Researcher: The target is a glyoxalase from Propionibacteriales, possibly one domain of it, and the binder is an antibody Fv.

Target sequence: MNQVVHFEIVGADAARLQAYYAELFGWTYAVGDAVSPEVAAPGTYGFVQAGLNGGVAGGDSARTVIYVGVDDVGLALGHAERLGGKRVFGPLGTPGQLVIGQFTDPAGNLIGVAGSK

Starting antibody, heavy and light chains, each numbered straight through from its first residue: VH: DVQLQESGPSLVKPSQTLSLTCSVTGDSISNSLWSWIRKFPGNRLEYMGYVASFGFIGYNPSLKSRISITRDTSKNQYYLDLNSVTTEDTATYYCANNMLRYWGQGTLVTVSA VL: DIVLTQSPATLSVTPGNSVSLSCRASQSVARALHWYQQKSHESPRLLIKAGSTRVSGIPSRFSGSGSGTDFTLSINSVETEDFGMYFCQQGLGGPWTFGGGTKLEIK

Folding the sequences together gives this model.
Amino acid sequence: MNQVVHFEIVGADAARLQAYYAELFGWTYAVGDAVSPEVAAPGTYGFVQAGLNGGVAGGDSARTVIYVGVDDVGLALGHAERLGGKRVFGPLGTPGQLVIGQFTDPAGNLIGVAGSK
Amino acid sequence: DVQLQESGPSLVKPSQTLSLTCSVTGDSISNSLWSWIRKFPGNRLEYMGYVASFGFIGYNPSLKSRISITRDTSKNQYYLDLNSVTTEDTATYYCANNMLRYWGQGTLVTVSA
Amino acid sequence: DIVLTQSPATLSVTPGNSVSLSCRASQSVARALHWYQQKSHESPRLLIKAGSTRVSGIPSRFSGSGSGTDFTLSINSVETEDFGMYFCQQGLGGPWTFGGGTKLEIK
């Protein structure tokens, strides 16, 4: 059974969004780069440990995304497509380190996958 | 019960690379945020950077051209490399995790000819 | 970088008396402000996270207050083991930064 391993909250003004949750929930962020501009604007990714690891980051459209851990991101994206989903992006990243992708399920929900290849 | 332990040389010559290891017991380094912090003579603390789950990395901009933080999950260790050191890099170096909840004991590194 | 200014630099107190330590941020850090104690020859010890949340195992005589730019660490009835350095740290903006510290010493 594959686990949810990460969450992301994205909005146009990363600093304002990070401050919002820092006030509301007391979240602390380690700010850096996302694995790709497809995930978040450079320098805006606020990594947070909030029970589940996650990010609060900048991007062009507001969204919340969960990431499910998989052995092979490319294979998982292909399987998602065969089941009636639609690839949004990926596989992206460095095999042996981190590879990610996103797809929409048949209902249109945005879902991420992450793995080492 | 998480325990962190710094190890590495206590004396490094100018222009060389300072390399430290943080060994972790009681938790897996694949699931958290792992930091390096240093304390200069005179009690000034500086956050150096981190490596986290998914391989997220962030470095203090003051160090970005010289610093590398990496991890080896099979050894449950993470590492600091600081290139081209000068005497101004003399400090006590700490590893820490969980948004700085748990700290190692610190290791003094002196940079001297 | 967000500058954290701690005052006073040194605070002398007789055990049993109460003290307050100040940390002021150059811009709002919301609730992302943390307090540490560091005794001589020891590593920092997290006392208070997120402005006011006492960490498990920290004595109830320690309390934190504030949000935004002005934060206070209070120690009610200082004990001899409380002497040492106290640092604040912000976790919201830019690289994380620390204050310059307040030395708590016996009067």

Every structure and outcome discussed here is a model's prediction, and no experiment has tested any of them.

The first round makes three edits: heavy serine 32 to glycine, heavy serine 53 to valine, and light leucine 92 to isoleucine. In the start, Ser32 hydrogen-bonds target Gln49, Ser53 hydrogen-bonds target Asn53, and light Leu92 rests against target Gln18, Ala19 and Tyr29. What happens?

Modeller: The trio comes out behind in the prediction, so the start remains the current lead. None of the three new residues is placed reliably enough to read its contacts, so the cause stays open, as does each edit's share.

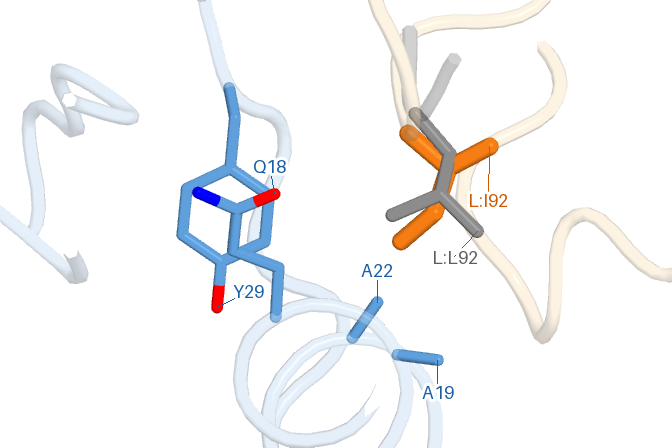
Light leucine 92 to isoleucine near target Gln18, Ala19, Ala22 and Tyr29, with the old side chain gray, the new one orange and the target blue. Each close-up shows one of several predicted models, with close polar atoms joined by dashes; a bond that most other predictions lack is treated as absent in the text.

Researcher: Next is light tryptophan 96 to methionine, alone, in the third light-chain loop. The tryptophan lies against target Thr28, Tyr29 and Ala30, and its side chain hydrogen-bonds the backbone of Tyr29.

Modeller: The predicted effect is positive, and Met96 enters the current lead. Yet the methionine keeps only Ala30, and heavy Met99 lets go of target Gln49. The contacts do not explain the gain.

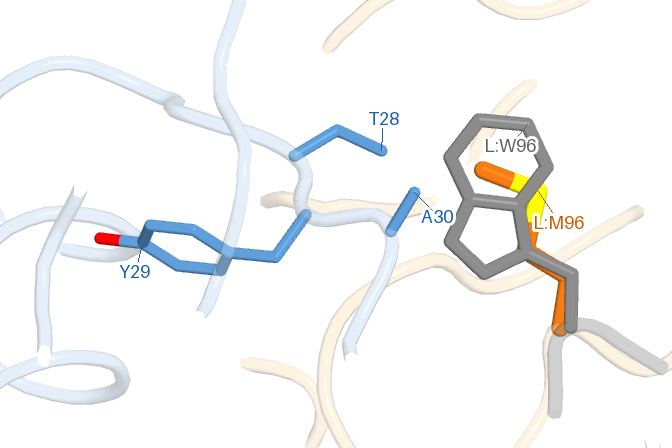
Light tryptophan 96 to methionine, with target Thr28, Tyr29 and Ala30.

Researcher: Two edits in the first light-chain loop follow: alanine 30 to tyrosine and histidine 34 to asparagine. Ala30 sits on target Ala22 and Glu23, while His34 hydrogen-bonds Thr28.

Modeller: Together they are predicted to destabilize the complex by a wide margin, and the current lead stands. Tyr30 gains target Ala19 beside Ala22 and Glu23, but Asn34 has no lasting contact, and light Ser67 drops its hydrogen bond to Glu23. Asparagine is smaller than histidine, which may be why Thr28 is lost. The round cannot separate the two edits.

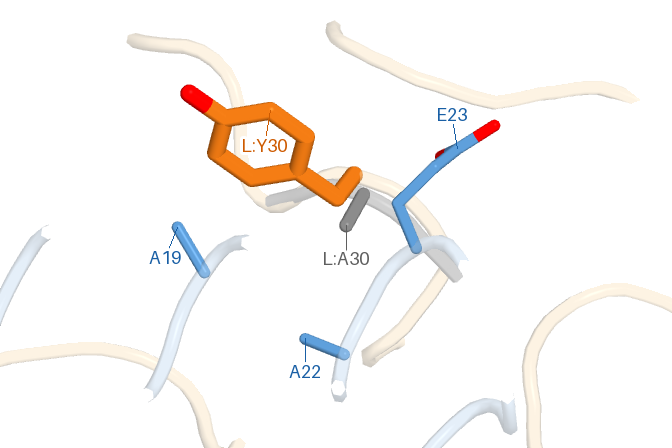
Light alanine 30 to tyrosine, beside target Ala19, Ala22 and Glu23.

Researcher: Now the second heavy-chain loop: tyrosine 50 to threonine with glycine 55 to glutamine. Tyr50 touches target Ala30 and hydrogen-bonds its backbone. Gly55 has no lasting contact.

Modeller: This pair comes out far ahead in the prediction and becomes the current lead. Thr50 still touches Ala30, without the hydrogen bond. Gln55 now covers target Val35 and Leu98 and hydrogen-bonds Gln97. Nearby, heavy Phe54 reaches Ile100 and heavy Phe56 reaches Ala30, though heavy Ser32 loses its bond to Gln49. Glutamine probably helps by bringing a polar side chain where glycine had none, but the pair was only tried together.

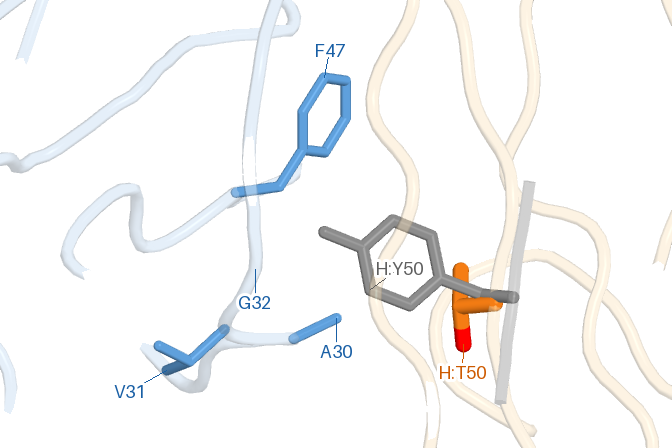
Heavy tyrosine 50 to threonine, with target Ala30, Val31, Gly32 and Phe47.

Researcher: What about heavy phenylalanine 56 to valine plus light alanine 32 to proline? Phe56 lies across target Ala30, Val31, Gly32, Tyr45 and Phe47; light Ala32 touches Thr28.

Modeller: The predicted effect is strongly negative, and neither edit is kept. Val56 meets Asp33, Ala34 and Phe47 instead, while Pro32 touches Ala22 and Thr28. Heavy Lys64 gains a salt bridge to Asp33, but Gln55 loses its bond to Gln97 and heavy Ile57 its backbone pairing with Asp33. Valine is likely too small to cover what phenylalanine covered, though the proline may share the blame.

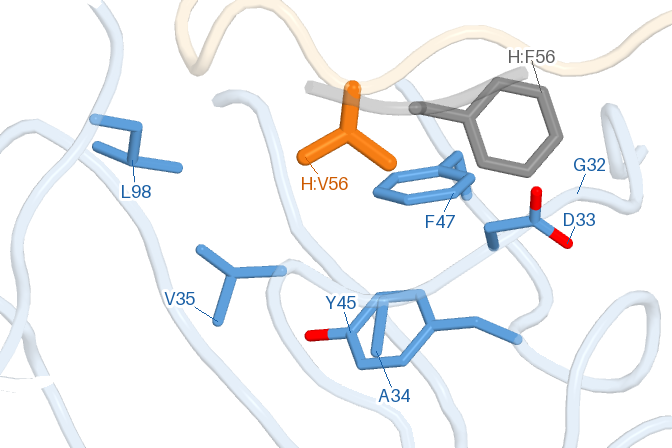
Heavy phenylalanine 56 to valine, among target Gly32, Asp33, Ala34, Val35, Tyr45, Phe47 and Leu98.

Researcher: A single edit next: light glycine 91 to tryptophan, in the third light-chain loop. The glycine's backbone hydrogen-bonds target Thr28 and pairs with the backbone of Tyr29.

Modeller: It is predicted to destabilize the complex, again by a large margin, so Gly91 stays. Trp91 presses on Thr28, Tyr29 and Ala30 and keeps the pairing with Tyr29, but its backbone bond to Thr28 goes, as does the one from light His34. The likely reason is bulk: a large ring where there was no side chain.

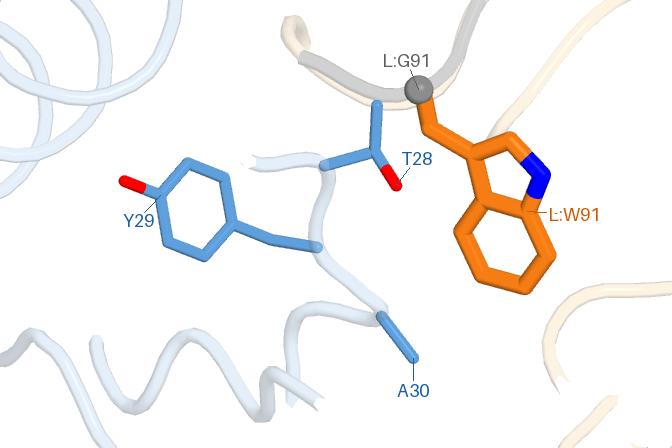
Light glycine 91 to tryptophan, facing target Thr28, Tyr29 and Ala30.

Researcher: Then three edits: heavy phenylalanine 56 to tyrosine, heavy isoleucine 57 to asparagine, and light alanine 50 to glycine. Phe56 has the contacts already described, Ile57 pairs with Asp33 through its backbone, and light Ala50 touches target Gly26.

Modeller: The set comes out far behind in the prediction, and the current lead is unchanged. Tyr56 shifts to Ala34, Val35, Tyr45 and Phe47, leaving Ala30, Val31 and Gly32. Asn57 keeps its backbone pairing, and Gly50 loses Gly26. Gln55 also gives up its bond to Gln97. Tyrosine's added polar group may suit this mostly nonpolar patch poorly, but three edits moved at once.

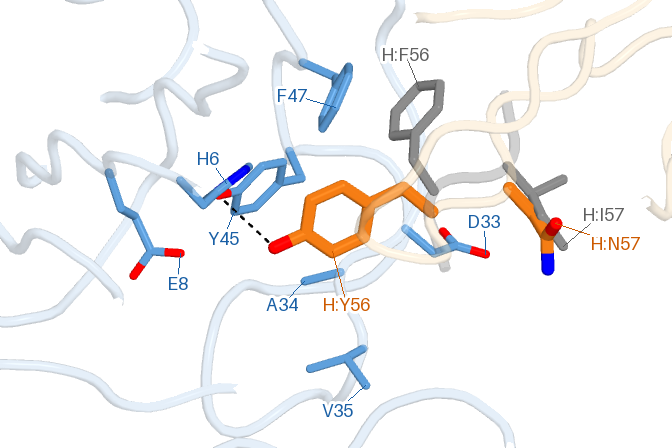
Heavy phenylalanine 56 to tyrosine and isoleucine 57 to asparagine, near target His6, Glu8, Asp33, Ala34, Val35, Tyr45 and Phe47.

Researcher: Does leucine do better at heavy 56? This round pairs phenylalanine 56 to leucine with light arginine 31 to tyrosine. The arginine's side chain hydrogen-bonds the backbone of target Glu23 and Leu24, and it also lies against Glu23 and Gly26.

Modeller: The pair falls behind the current lead in the prediction, plainly rather than drastically, and is dropped. Leu56 keeps Ala30, Val31, Gly32 and Phe47 but loses Tyr45. Tyr31 touches only Glu23. Gln55 swaps Gln97 and Leu98 for Glu8 and Tyr45. One plausible factor is that tyrosine lacks the positive charge arginine sets beside acidic Glu23; the leucine's share is unknown.

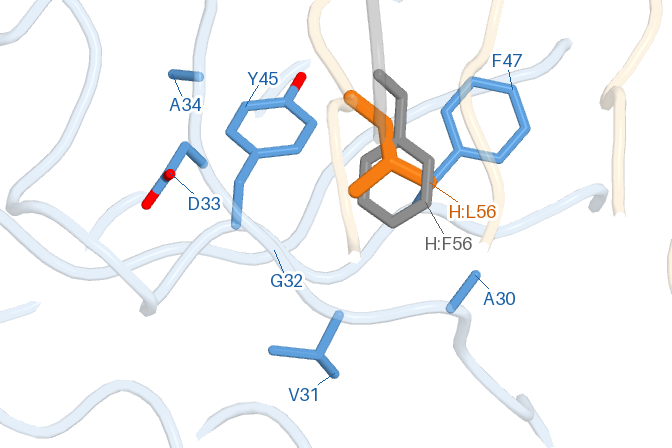
Heavy phenylalanine 56 to leucine, with target Ala30, Val31, Gly32, Asp33, Ala34, Tyr45 and Phe47.

Researcher: Heavy glycine 58 to serine comes next, by itself. The glycine only grazes target Val31 and Gly32.

Modeller: The prediction shows essentially no change, so the current lead keeps its glycine. The serine side chain does hydrogen-bond the backbone of Val31. Perhaps one small polar contact at the margin is worth little here.

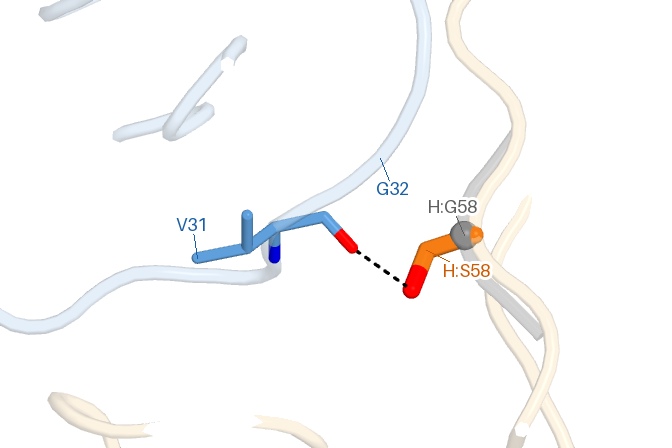
Heavy glycine 58 to serine, by target Val31 and Gly32.

Researcher: Back to heavy 55, with glutamine to phenylalanine as the only edit. Gln55 covers Val35 and Leu98 and hydrogen-bonds Gln97.

Modeller: The predicted effect is negative, and Gln55 is retained. Phe55 still covers Val35 and Leu98, but the bond to Gln97 is gone, which a phenylalanine side chain cannot replace. That probably accounts for part of the loss. Heavy Ser53 also loses its bond to target Asn53.

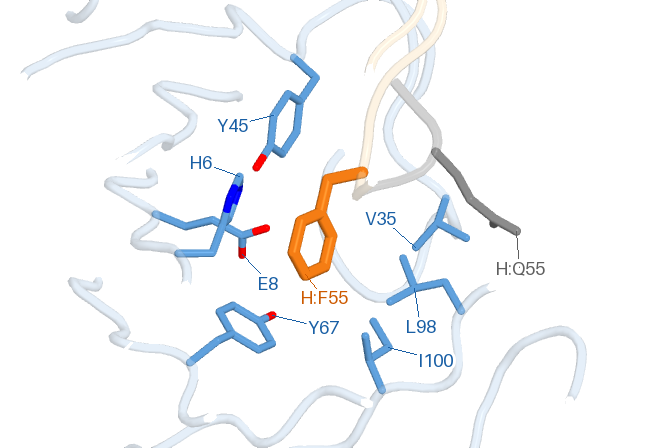
Heavy glutamine 55 to phenylalanine, around target His6, Glu8, Val35, Tyr45, Tyr67, Leu98 and Ile100.

Researcher: And heavy phenylalanine 56 to glutamate, alone? The phenylalanine still spans Ala30, Val31, Gly32, Tyr45 and Phe47.

Modeller: The complex is predicted to be much less stable, and Phe56 stays in the current lead. Glu56 has only faint contact with Asp33, Ala34 and Phe47, and Ile57 loses its backbone pairing with Asp33. A negative charge near acidic Asp33, in place of a greasy ring, is the likely problem.

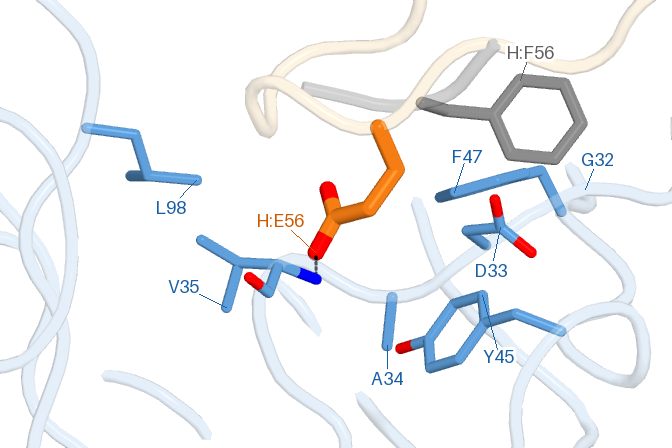
Heavy phenylalanine 56 to glutamate, near target Gly32, Asp33, Ala34, Val35, Tyr45, Phe47 and Leu98.

Researcher: This round combines heavy leucine 33 to serine, heavy serine 53 to glycine, and light methionine 96 back to tryptophan. Leu33 lies on target Phe47 and Gln49, Ser53 hydrogen-bonds Asn53, and Met96 touches Ala30.

Modeller: The trio comes out ahead in the prediction and is the new current lead. Ser33 hydrogen-bonds Gln49, and Gly53 just grazes Phe47. Trp96 contacts Tyr29 and Ala30, and its side chain again bonds the backbone of Tyr29. Serine's polarity may suit Gln49 better than leucine's, but no single edit can claim the gain.

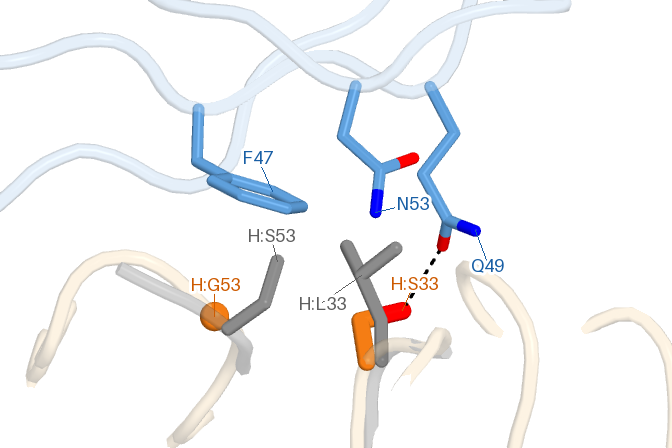
Heavy leucine 33 to serine and serine 53 to glycine, with target Phe47, Gln49 and Asn53.

Researcher: Heavy phenylalanine 54 to histidine is next, on its own. Phe54 sits among target His6, Val35, Tyr67, Leu98 and Ile100, and its backbone pairs with that of Val35.

Modeller: It lands far behind in the prediction, and the phenylalanine remains. His54 keeps only Leu98, and the backbone pairing disappears. Histidine is more polar than phenylalanine, which probably fits this largely nonpolar pocket badly. Several light-chain contacts with Thr28 vanish too.

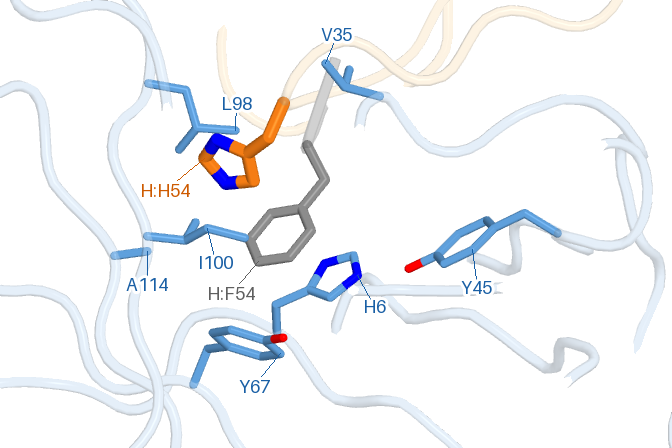
Heavy phenylalanine 54 to histidine, among target His6, Val35, Tyr45, Tyr67, Leu98, Ile100 and Ala114.

Researcher: Now heavy asparagine 31 to tyrosine, a lone edit in the first heavy-chain loop. The asparagine makes slight contact with target Gln49 and Asn53.

Modeller: It is predicted to be about level with the current lead, which keeps Asn31. Tyr31 hydrogen-bonds Asn53 through its backbone. Since the side chain adds no clear contact, its identity may matter little.

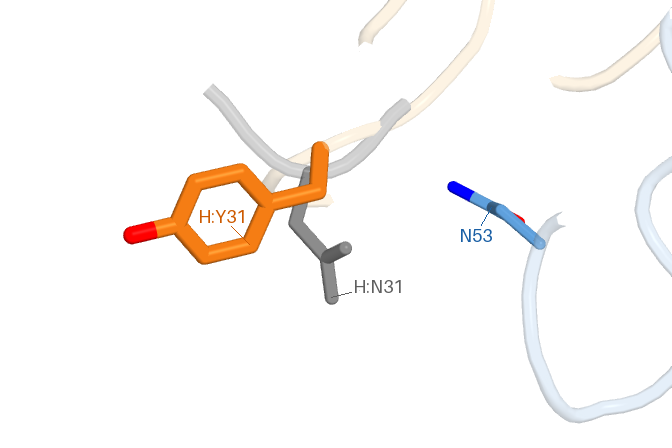
Heavy asparagine 31 to tyrosine, by target Asn53.

Researcher: Three heavy-chain edits together: asparagine 31 to glutamine, serine 33 to methionine, and phenylalanine 54 to leucine. Asn31 has its slight contacts, Ser33 its bond to Gln49, and Phe54 its pocket and backbone pairing.

Modeller: The predicted effect is negative and large, so all three are set aside. Gln31 contacts nothing lastingly, Met33 lies on Phe47 and Gln49, and Leu54 keeps His6 and Leu98 but not Val35, Tyr67 or Ile100. Leucine lacks an aromatic ring to fill the pocket, a likely contributor, though the edits are not separated.

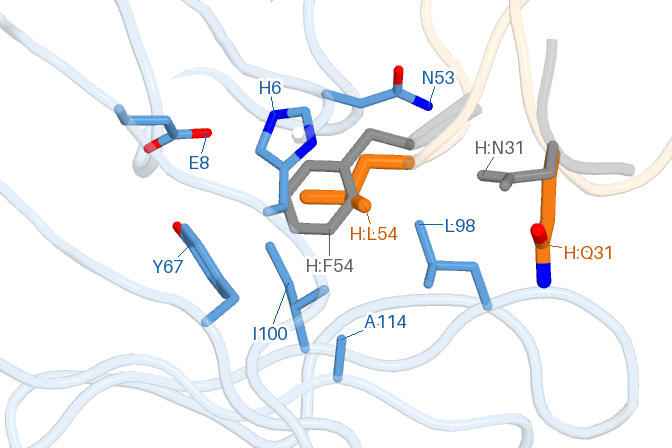
Heavy phenylalanine 54 to leucine and asparagine 31 to glutamine, near target His6, Glu8, Asn53, Tyr67, Leu98, Ile100 and Ala114.

Researcher: And heavy serine 32 to glycine, phenylalanine 54 to asparagine, and asparagine 98 to glycine? Ser32 brushes Gln49, Asn98 hydrogen-bonds Gln49, and Phe54 is as before.

Modeller: This set is predicted to destabilize the complex strongly, and the current lead holds. Asn54 retains only Leu98, while Gly32 and Gly98 make faint contacts, with the bond to Gln49 lost. A small polar side chain probably fills the nonpolar pocket poorly, but the glycines could contribute.

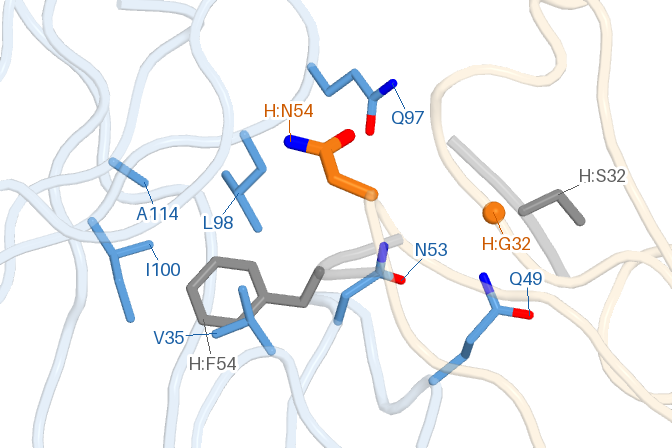
Heavy phenylalanine 54 to asparagine and serine 32 to glycine, with target Val35, Gln49, Asn53, Gln97, Leu98, Ile100 and Ala114.

Researcher: So which design finishes best?

Modeller: The one from the round that brought in heavy Ser33 and Gly53 and restored light Trp96. It is predicted to be far ahead of the start, from which it differs only in the heavy chain: Ser33, Thr50, Gly53 and Gln55.

Best design, heavy and light chains: VH: DVQLQESGPSLVKPSQTLSLTCSVTGDSISNSSWSWIRKFPGNRLEYMGTVAGFQFIGYNPSLKSRISITRDTSKNQYYLDLNSVTTEDTATYYCANNMLRYWGQGTLVTVSA VL: DIVLTQSPATLSVTPGNSVSLSCRASQSVARALHWYQQKSHESPRLLIKAGSTRVSGIPSRFSGSGSGTDFTLSINSVETEDFGMYFCQQGLGGPWTFGGGTKLEIK

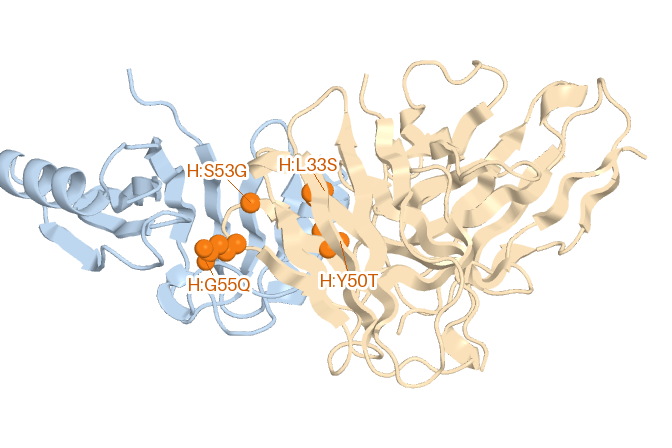
The whole final complex, target pale blue and binder pale orange, with side chains that differ from the start as orange spheres.

Researcher: What does this target want from a binder?

Modeller: The predictions favor a large, nonpolar aromatic at heavy 54, in the pocket of His6, Val35, Tyr67, Leu98 and Ile100. Histidine alone falls far behind, and leucine and asparagine do so in company. Heavy 56 also favors phenylalanine: glutamate alone is far behind, and valine, tyrosine and leucine all lose alongside other edits.

Between them, heavy 55 favors glutamine, which can cover Val35 and Leu98 while bonding Gln97; phenylalanine manages only the first. Threonine at heavy 50, and serine 33 with glycine 53, belong to predicted gains, but their separate worth is unknown.

On the light chain, keep glycine at 91, where tryptophan costs a lot. Arginine 31, beside Glu23, and histidine 34, at Thr28, look worth keeping, though their replacements were never tested alone. Light 96 is unsettled: methionine is ahead early on, yet tryptophan returns within a winning set. Heavy 31 and 58 seem tolerant, since tyrosine and serine there change almost nothing.

What to avoid, then, is acid at heavy 56 near Asp33, polar or undersized side chains at heavy 54, and bulk at light 91. A new contact is not a gain in itself: several edits here add some and still come out behind in the prediction.